Client: My target is an MmcQ/YjbR family DNA-binding protein from Alphaproteobacteria: MTRDDLNRFCASLPQATHVIQWGGADVYKVGGKVFAIIGMAETGASVTFKASDLAFEILSVAPGLRPAPYMASRGLKWIQHYAAPGLSDDSLREHIEASYGMVLSGLSGRKRAALGL

The starting binder is an antibody Fv: VH: QITLKESGPTLVKPTQTLTLTCTFSGFSLSTIGITVSWIRQPPGKALEWLASIFWNGMKLYNPSLKSRLTVTKDTSKNQVVLTMTNMDPVDTATYYCARQYYLYFDYWGQGTLVTVSS VL: DIQMTQSPSSLSTSVGDRVTITCRASQDIYNYLAWYQQKPGKAPKLLIYDASTLQSGVASRFSGSGSGTDFTFTISSLQPEDVATYFCQQVYKHPRTFGQGTKLEIK

The two are predicted to dock like this:
């Protein structure tokens, strides 16, 4: 997926909002909480997403994936796709959507109601 | 070939409930990134987004109308249904269904004019 | 809600002329903007997405530019088949909102 594809996909999720932060990264949030961070790596677009405990263990060691920089040292379970082979386009969309779902489920009932979610 | 078509009543009395069906072909609402939305256009006025149903089954409504709107899908029939309660003459409009791939409405139905009058 | 304001509301010009339509967002929407064409009695058609990218199958005389709050749609040389109403739309936030439209006619 190109950076434009990633941006369009992330922005398409219900009530997703976008800001540019952290030196030009495209940051996507739901209810004010980050679920995806899109940037550039040497070989193309990068994307960082929240992972479950199991997904974090599996993906942390896969070629083209790594624990997200600056987050792993703080104990946060986020994965960055930064190079090939990484994740296929289909798998990448699935993991981004899973990240969105985890972040959404962590919002208060009041916050979800205010979003219509 | 991707197509969408709106069907339902063209005349509705005030206070009645409007039910519109969008029948589509050439794509699946289960495909990741696909959304079907309802948009209306009152005569001589801007388009107004009403509701969306997403590939994952999530729904989103225009906050100004959310108490009156329900959107549902039947994936096996390639149909999306909009229900709008308590119709009023100000709701007279052409109602469209449209496909959204990620962000943008790339295919639209021809629309159906719904007139609300006594 | 993000308000989209188009200018002008109507425009009458000659075949071959350059047409310019503007769209202003009430807040920064980056490049999350589309332009649609709606011919009389027909559904809207997507012409331009991401503010400046031409949709597949759209004639090259159509173009878009801008980012942030101020956007421009241009027809470089007006053709008879371009008689239509043109709408901008923001896709930055929900609810998705549209400009009121610009009706384009030929003199």
């Amino acid at each position: 997926m190109t950076r434009d594809d990633l941006n369009r996909f992330c922005a398409s999720l219900p009530q997703a909002t976008h800001v540019i932060q952290w030196g030009g990264a495209d940051v996507y949030k739901v209810g004010g909480k980050v679920f995806a961070i899109i940037g550039m790596a040497e070989t193309g677009a990068s994307v960082t997403f929240k992972a479950s405990d199991l997904a974090f263990e599996i993906l942390s060691v896969a070629p083209g994936l790594r624990p997200a920089p600056y987050m792993a040292s703080r104990g946060l379970k986020w994965i960055q796709h930064y190079a090939a082979p990484g994740l296929s386009d289909d798998s990448l969309r699935e993991h981004i959507e899973a990240s969105y779902g985890m972040v959404l489920s962590g919002l208060s009932g009041r916050k979800r109601a205010a979003l219509g979610l | 070939q991707i197509t969408l078509k709106e069907s339902g009543p063209t005349l509705v009395k005030p206070t009645q409930t409007l039910t519109l069906t969008c029948t589509f072909s050439g794509f699946s609402l289960s495909t990741i990134g696909i959304t079907v939305s309802w948009i209306r256009q009152p005569p001589g006025k801007a388009l107004e987004w009403l509701a969306s149903i997403f590939w994952n089954g999530m729904k989103l409504y225009n906050p100004s109308l959310k108490s009156r709107l329900t959107v549902t899908k039947d994936t096996s029939k390639n149909q999306v249904v909009l229900t709008m309660t308590n119709m009023d003459p100000v709701d007279t409009a052409t109602y469209y269904c449209a496909r959204q791939y990620y962000l943008y409405f790339d295919y639209w139905g021809q629309g159906t004019l719904v007139t609300v009058s006594s | 809600d993000i308000q989209m304001t188009q200018s002008p509301s109507s425009l009458s010009t000659s075949v071959g002329d350059r047409v310019t339509i503007t769209c202003r967002a009430s807040q920064d929407i980056y490049n999350y903007l589309a332009w649609y064409q709606q011919k009389p009695g027909k559904a809207p058609k997507l012409l331009i997405y991401d503010a400046s990218t031409l949709q597949s199958g759209v004639a090259s005389r159509f173009s878009g530019s801008g980012s942030g709050t101020d956007f421009t749609f241009t027809i470089s040389s007006l053709q008879p088949e371009d008689v239509a109403t043109y709408f901008c739309q923001q896709v930055y936030k929900h609810p998705r909102t549209f400009g009121q439209g610009t009706k384009l006619e030929i003199k």

How does it sit?

Consultant: All structures and binding effects here are computed, not measured. Numbering runs sequentially along each chain; H: and L: mark the heavy and light chains, and target residues have no prefix.

CDR-H2 covers the target's loop from Leu13 to Gln15 and hydrogen-bonds to Glu97. CDR-H3 lies against the helix bearing Arg8, Phe9, Ala11 and Ser12, while H:Ile32 meets Phe9 and Arg93. Light-chain tyrosines gather around the strand residue His18, and L:Asp50 forms a salt bridge with Arg8.

Client: In CDR-H2, H:Phe54 rests on Pro14. Does H:F54R make a stronger binder, a weaker one, or no difference?

Consultant: A much weaker one is predicted, with no reliable pose. A flexible, charged arginine probably cannot replace a flat ring against proline.

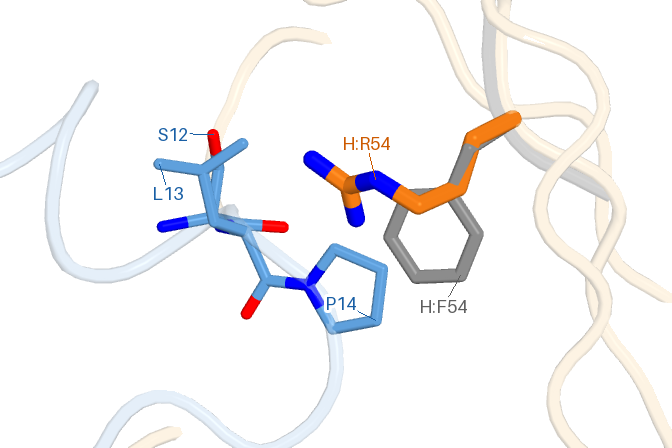
H:F54R is overlaid on the earlier pose near Ser12, Leu13 and Pro14, with the old side chain gray, the new one orange and target residues blue. The close-ups each come from a single predicted structure, whose polar contacts are dashed; some don't hold up in repeat predictions, and the text doesn't count them.

Client: H:Trp55 contacts Phe9 and Leu13 and hydrogen-bonds to Glu97. Is binding preserved, improved or reduced following H:W55M?

Consultant: Greatly reduced, by prediction, and the placement becomes uncertain. Methionine is hydrophobic but lacks the indole's broad face and NH donor, which may both matter.

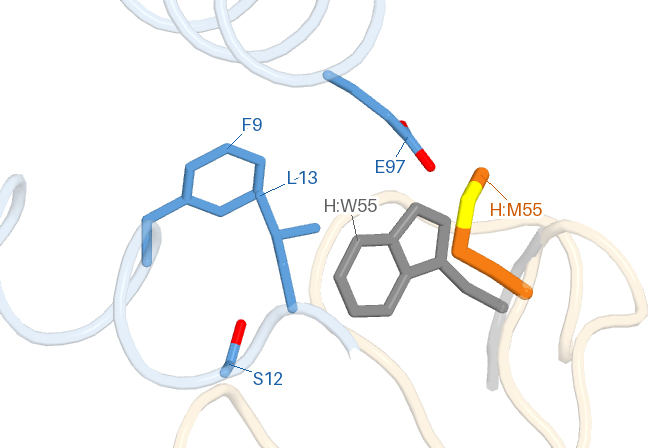
H:W55M is shown with Phe9, Leu13 and Glu97.

Client: In CDR-H3, H:Leu103 sits against Arg8, Ala11 and Ser12. How does H:L103E alter the interaction?

Consultant: The modelled interaction is sharply diminished, with no dependable contacts to inspect. Despite nearby Arg8, burying a carboxylate against this helix is probably costly.

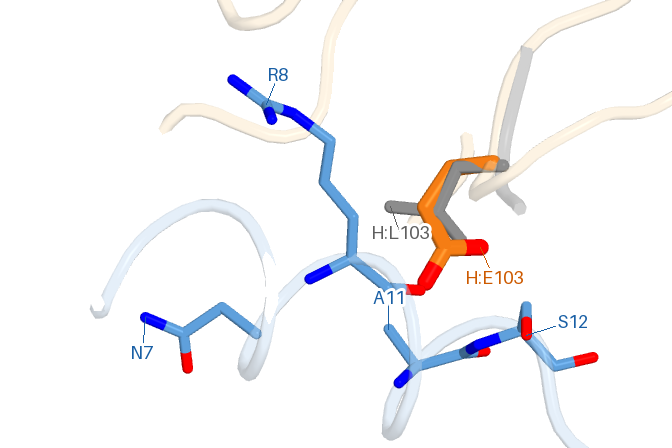
H:L103E is overlaid on the earlier pose beside Arg8, Ala11 and Ser12.

Client: Is the neutral H:L103Q, at that same leucine, likely to hurt?

Consultant: Yes, it is expected to hurt badly, again without a convincing pose. Charge alone therefore seems an insufficient explanation; the patch appears to want a nonpolar side chain.

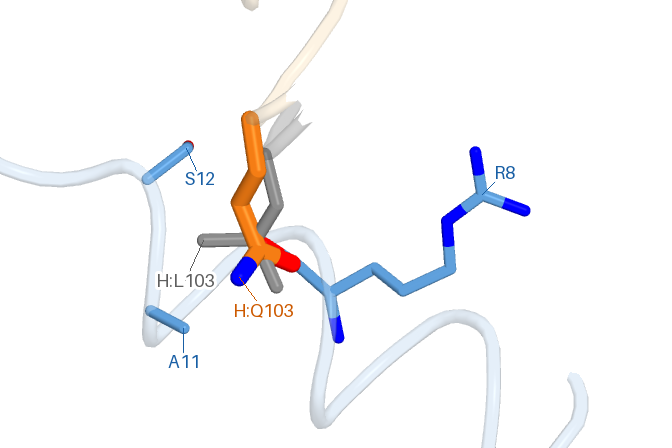
H:L103Q is shown with Arg8, Ala11 and Ser12.

Client: H:Leu60 in CDR-H2 leans on Gln15. Is binding increased, decreased or unchanged with H:L60Y?

Consultant: Predicted binding is greatly decreased. No trustworthy complex emerges, so crowding by the larger ring is only a guess.

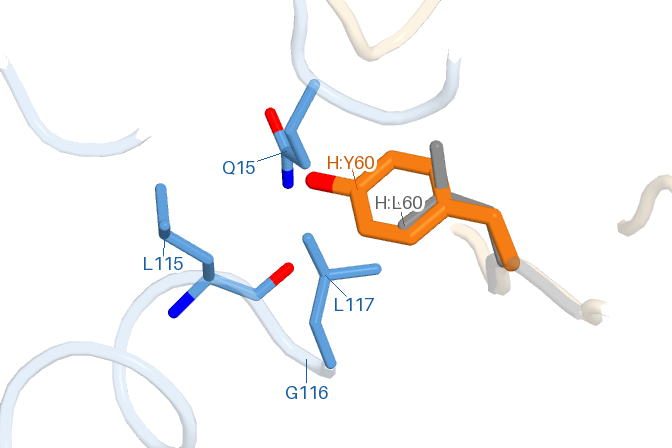
H:L60Y is overlaid on the earlier pose near Gln15, Gly116 and Leu117.

Client: L:Tyr30 in CDR-L1 covers His18 and Ile20. Can a variant combining L:Y30D with H:F54R, over Pro14, out-bind the running best?

Consultant: No, it is predicted to fall far short, with no settled pose. H:F54R does that alone, so the effect of trading the tyrosine ring for aspartate is unknown.

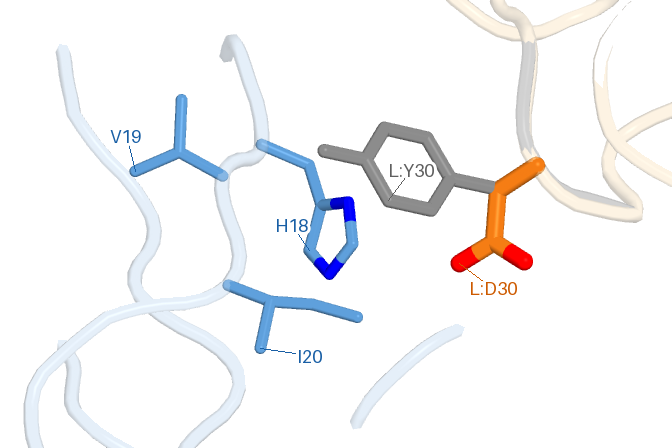
L:Y30D is overlaid on the earlier pose beside His18, Val19 and Ile20.

Client: H:Tyr102 in CDR-H3 lies against Arg8 and Phe9, and L:Arg96 in CDR-L3 grazes Ala11. Is H:Y102N with L:R96L stronger, weaker or no different?

Consultant: Much weaker in the prediction, and its position is unresolved. Losing aromatic packing, losing arginine's polar groups, or both could be responsible.

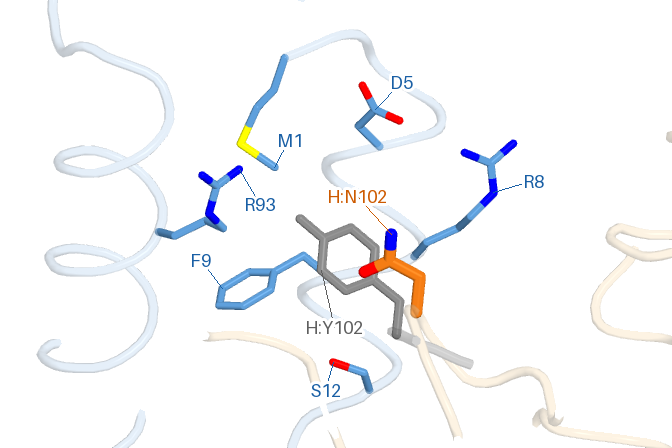
H:Y102N is overlaid on the earlier pose near Arg8, Phe9 and Arg93.

Client: H:Gly33 in CDR-H1 makes no lasting target contact. Does H:G33I, together with H:L103Q at the Ala11 patch, preserve, improve or reduce binding?

Consultant: Computed binding is heavily reduced, without a credible pose. H:L103Q alone behaves similarly, so the added isoleucine offers no apparent rescue, but cannot be judged separately.

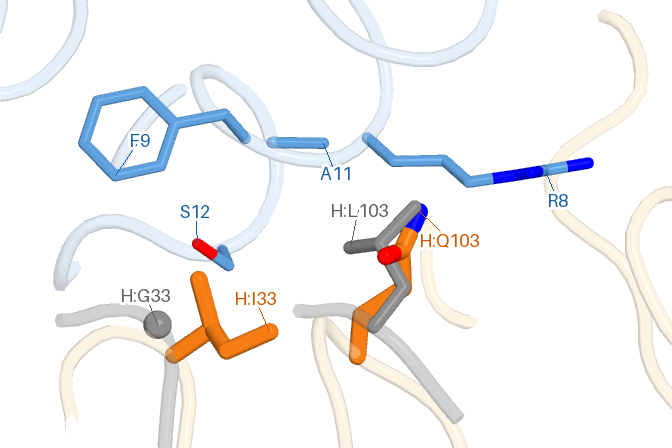
H:L103Q and H:G33I are shown with Arg8, Phe9, Ala11 and Ser12.

Client: Back at the phenylalanine on Pro14, how does H:F54W alter the interaction?

Consultant: The predicted interaction is enhanced, and this variant replaces the start as the running best. H:Trp54 keeps Pro14, reaches Leu13 and hydrogen-bonds to the Ser12 backbone, while H:Leu60 picks up Gly116. Tryptophan probably suits the site because it adds a donor while retaining an aromatic face. Arginine offers donors without that ring.

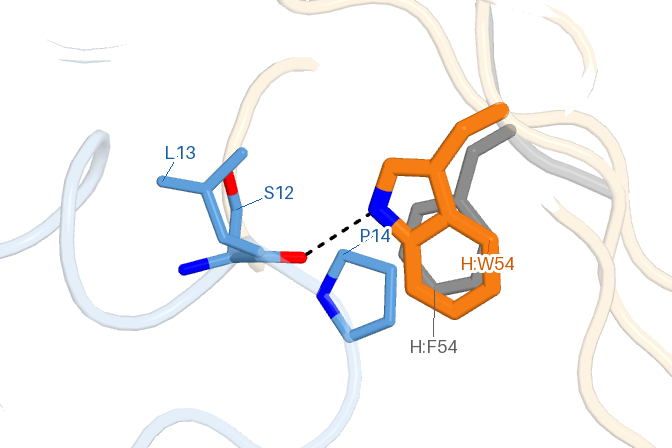
H:F54W is shown with Ser12, Leu13 and Pro14.

Client: H:Met58 in CDR-H2 touches Pro14, Tyr100 and Leu117. Is H:M58V likely to hurt?

Consultant: Yes, a large loss is predicted. H:Val58 retains only Pro14. The short, branched side chain apparently cannot span this hydrophobic patch as methionine does.

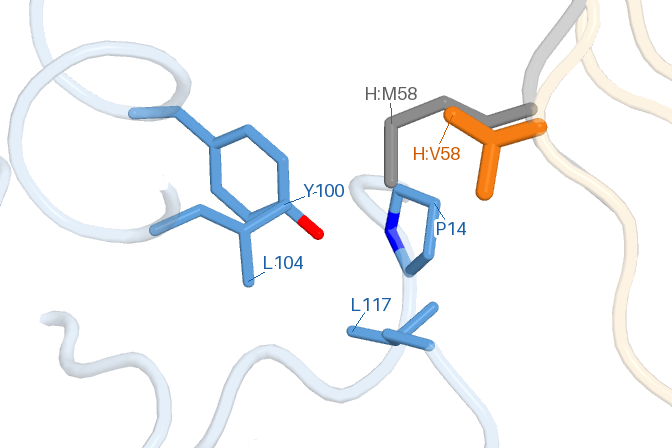
H:M58V is shown with Pro14, Tyr100, Leu104 and Leu117.

Client: H:Asn56 in CDR-H2 hydrogen-bonds to Glu97, and the framework residue L:Tyr49 brushes Arg8. Classify binding after H:N56S with L:Y49H as increased, decreased or unchanged.

Consultant: Strongly decreased, as modelled, with no reliable arrangement of the partners. Serine may be too short to reach Glu97, though the histidine could also contribute.

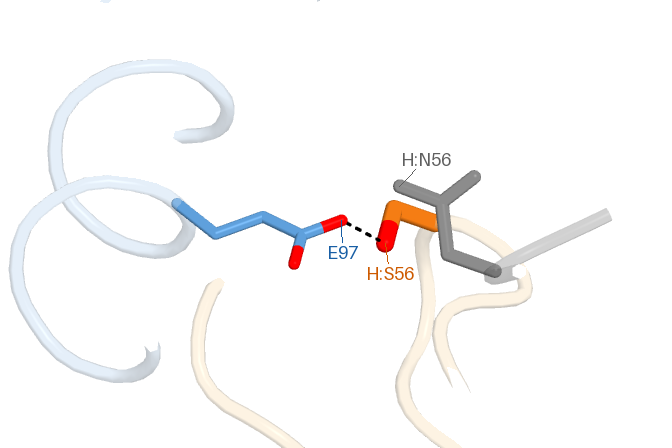
H:N56S is shown with Glu97.

Client: H:Tyr102 now hydrogen-bonds to Arg93 as well as touching Arg8 and Phe9, and L:His94 in CDR-L3 only skims Gln15. Can H:Y102E with L:H94Q out-bind the running best?

Consultant: Yes, it is predicted to, and both changes carry forward. H:Glu102 keeps the packing and forms salt bridges with Arg8 and Arg93, which the shorter, neutral asparagine could not do. L:Gln94 hydrogen-bonds to the Gln15 backbone. Elsewhere, L:Tyr92 gains a hydrogen bond to His18, while H:Leu60 loses Gly116 and L:Tyr32 loses His18. The new polar contacts plausibly help, but this variant cannot divide the credit.

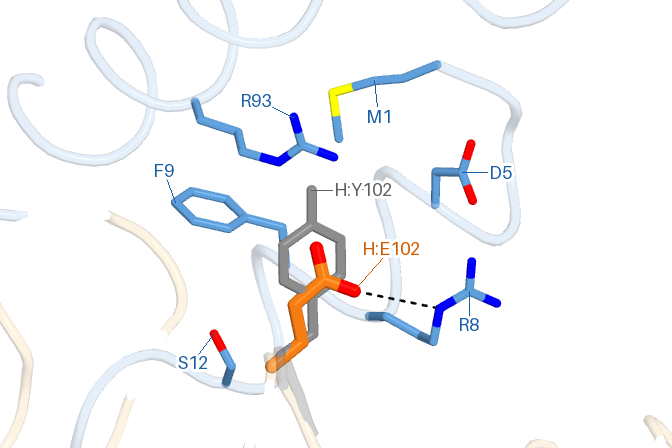
H:Y102E is shown with Arg8, Phe9 and Arg93.

Client: H:Tyr101 in CDR-H3 hardly reaches Arg93. Does H:Y101F count as stronger, weaker or no different?

Consultant: About the same by prediction, so the tyrosine stays. H:Phe101 has no persistent target contact, suggesting that the hydroxyl contributes little.

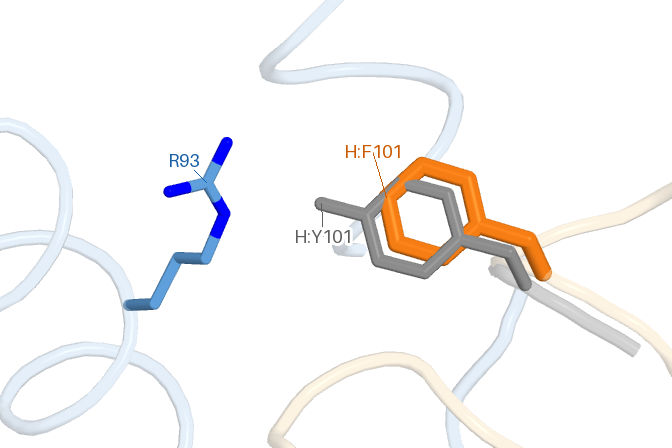
H:Y101F is shown with Arg93.

Client: H:Glu102 bridges Arg8 and Arg93. Is binding preserved, improved or reduced by the reversal H:E102Y?

Consultant: Reduced, in the prediction, so glutamate stays. Tyrosine touches Arg8, Phe9 and Arg93 and hydrogen-bonds to Arg93, but both salt bridges disappear. With L:Gln94 held constant, this isolates a benefit from glutamate, probably its charge between two arginines.

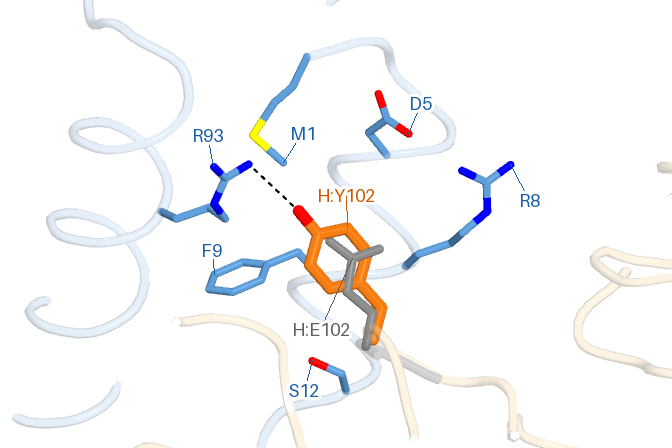
H:E102Y is shown with Arg8, Phe9 and Arg93.

Client: L:Tyr32 in CDR-L1 rests on Ala11 and hydrogen-bonds to Tyr28. How does L:Y32F alter the interaction?

Consultant: The computed interaction is enhanced, making this the running best. L:Phe32 keeps Ala11 and gives up the hydrogen bond, so the contacts do not explain the gain. Perhaps stripping water from the hydroxyl costs more than its bond repays.

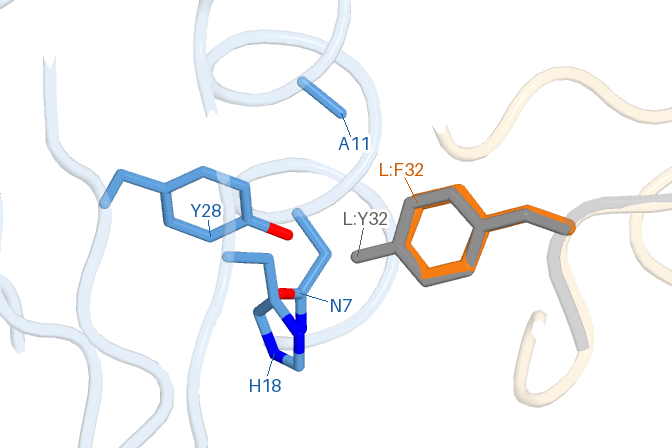
L:Y32F is shown with Ala11, His18 and Tyr28.

Client: With that phenylalanine against Ala11, is L:F32L likely to hurt?

Consultant: Yes, predicted binding drops steeply. L:Leu32 holds no consistent target contact. Hydrophobicity alone seems insufficient without the reach and flat shape that phenylalanine and tyrosine share.

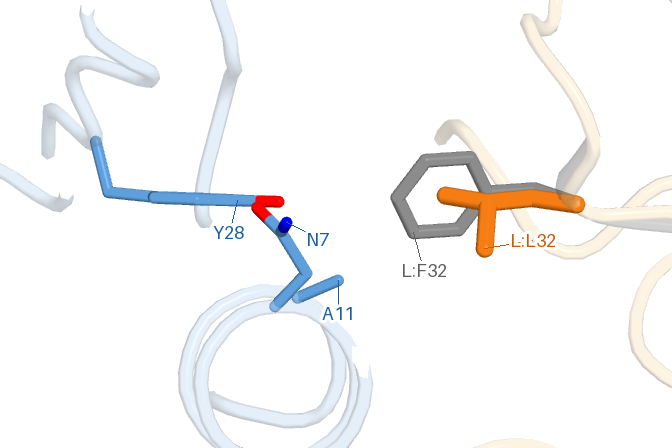
L:F32L is shown with Asn7, Ala11 and Tyr28.

Client: Which variant ranks highest overall?

Consultant: The one carrying H:F54W, H:Y102E, L:Y32F and L:H94Q. It has a confidently modelled interface and is predicted to bind far better than the start: VH: QITLKESGPTLVKPTQTLTLTCTFSGFSLSTIGITVSWIRQPPGKALEWLASIWWNGMKLYNPSLKSRLTVTKDTSKNQVVLTMTNMDPVDTATYYCARQYELYFDYWGQGTLVTVSS VL: DIQMTQSPSSLSTSVGDRVTITCRASQDIYNFLAWYQQKPGKAPKLLIYDASTLQSGVASRFSGSGSGTDFTFTISSLQPEDVATYFCQQVYKQPRTFGQGTKLEIK

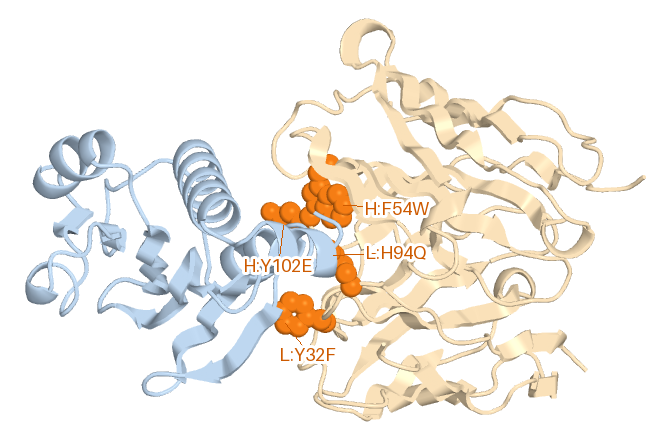
The whole final complex is shown with the target pale blue, the binder pale orange and side chains that differ from the start as orange spheres.

Client: What does this target want from a binder?

Consultant: The predictions favor large hydrophobic side chains in CDR-H2: H:Trp54 over Leu13 and Pro14, H:Trp55 against Phe9, each also donating a hydrogen bond, and the long H:Met58 reaching Tyr100, Leu104 and Leu117. They favor acidic H:Glu102 between Arg8 and Arg93, but nonpolar H:Leu103 and aromatic L:Phe32 at Ala11.

Polar contacts complete the modelled interface, though their individual worth is not isolated: H:Asn56 with Glu97, L:Asp50 with Arg8 despite the like charge of nearby Asp4, and L:Tyr92, L:Gln94 and L:Arg96 with the target backbone.

The predictions argue against arginine in place of H:Trp54, smaller replacements for H:Trp55, H:Met58 or L:Phe32, tyrosine in place of H:Leu60, and polar replacements for H:Leu103.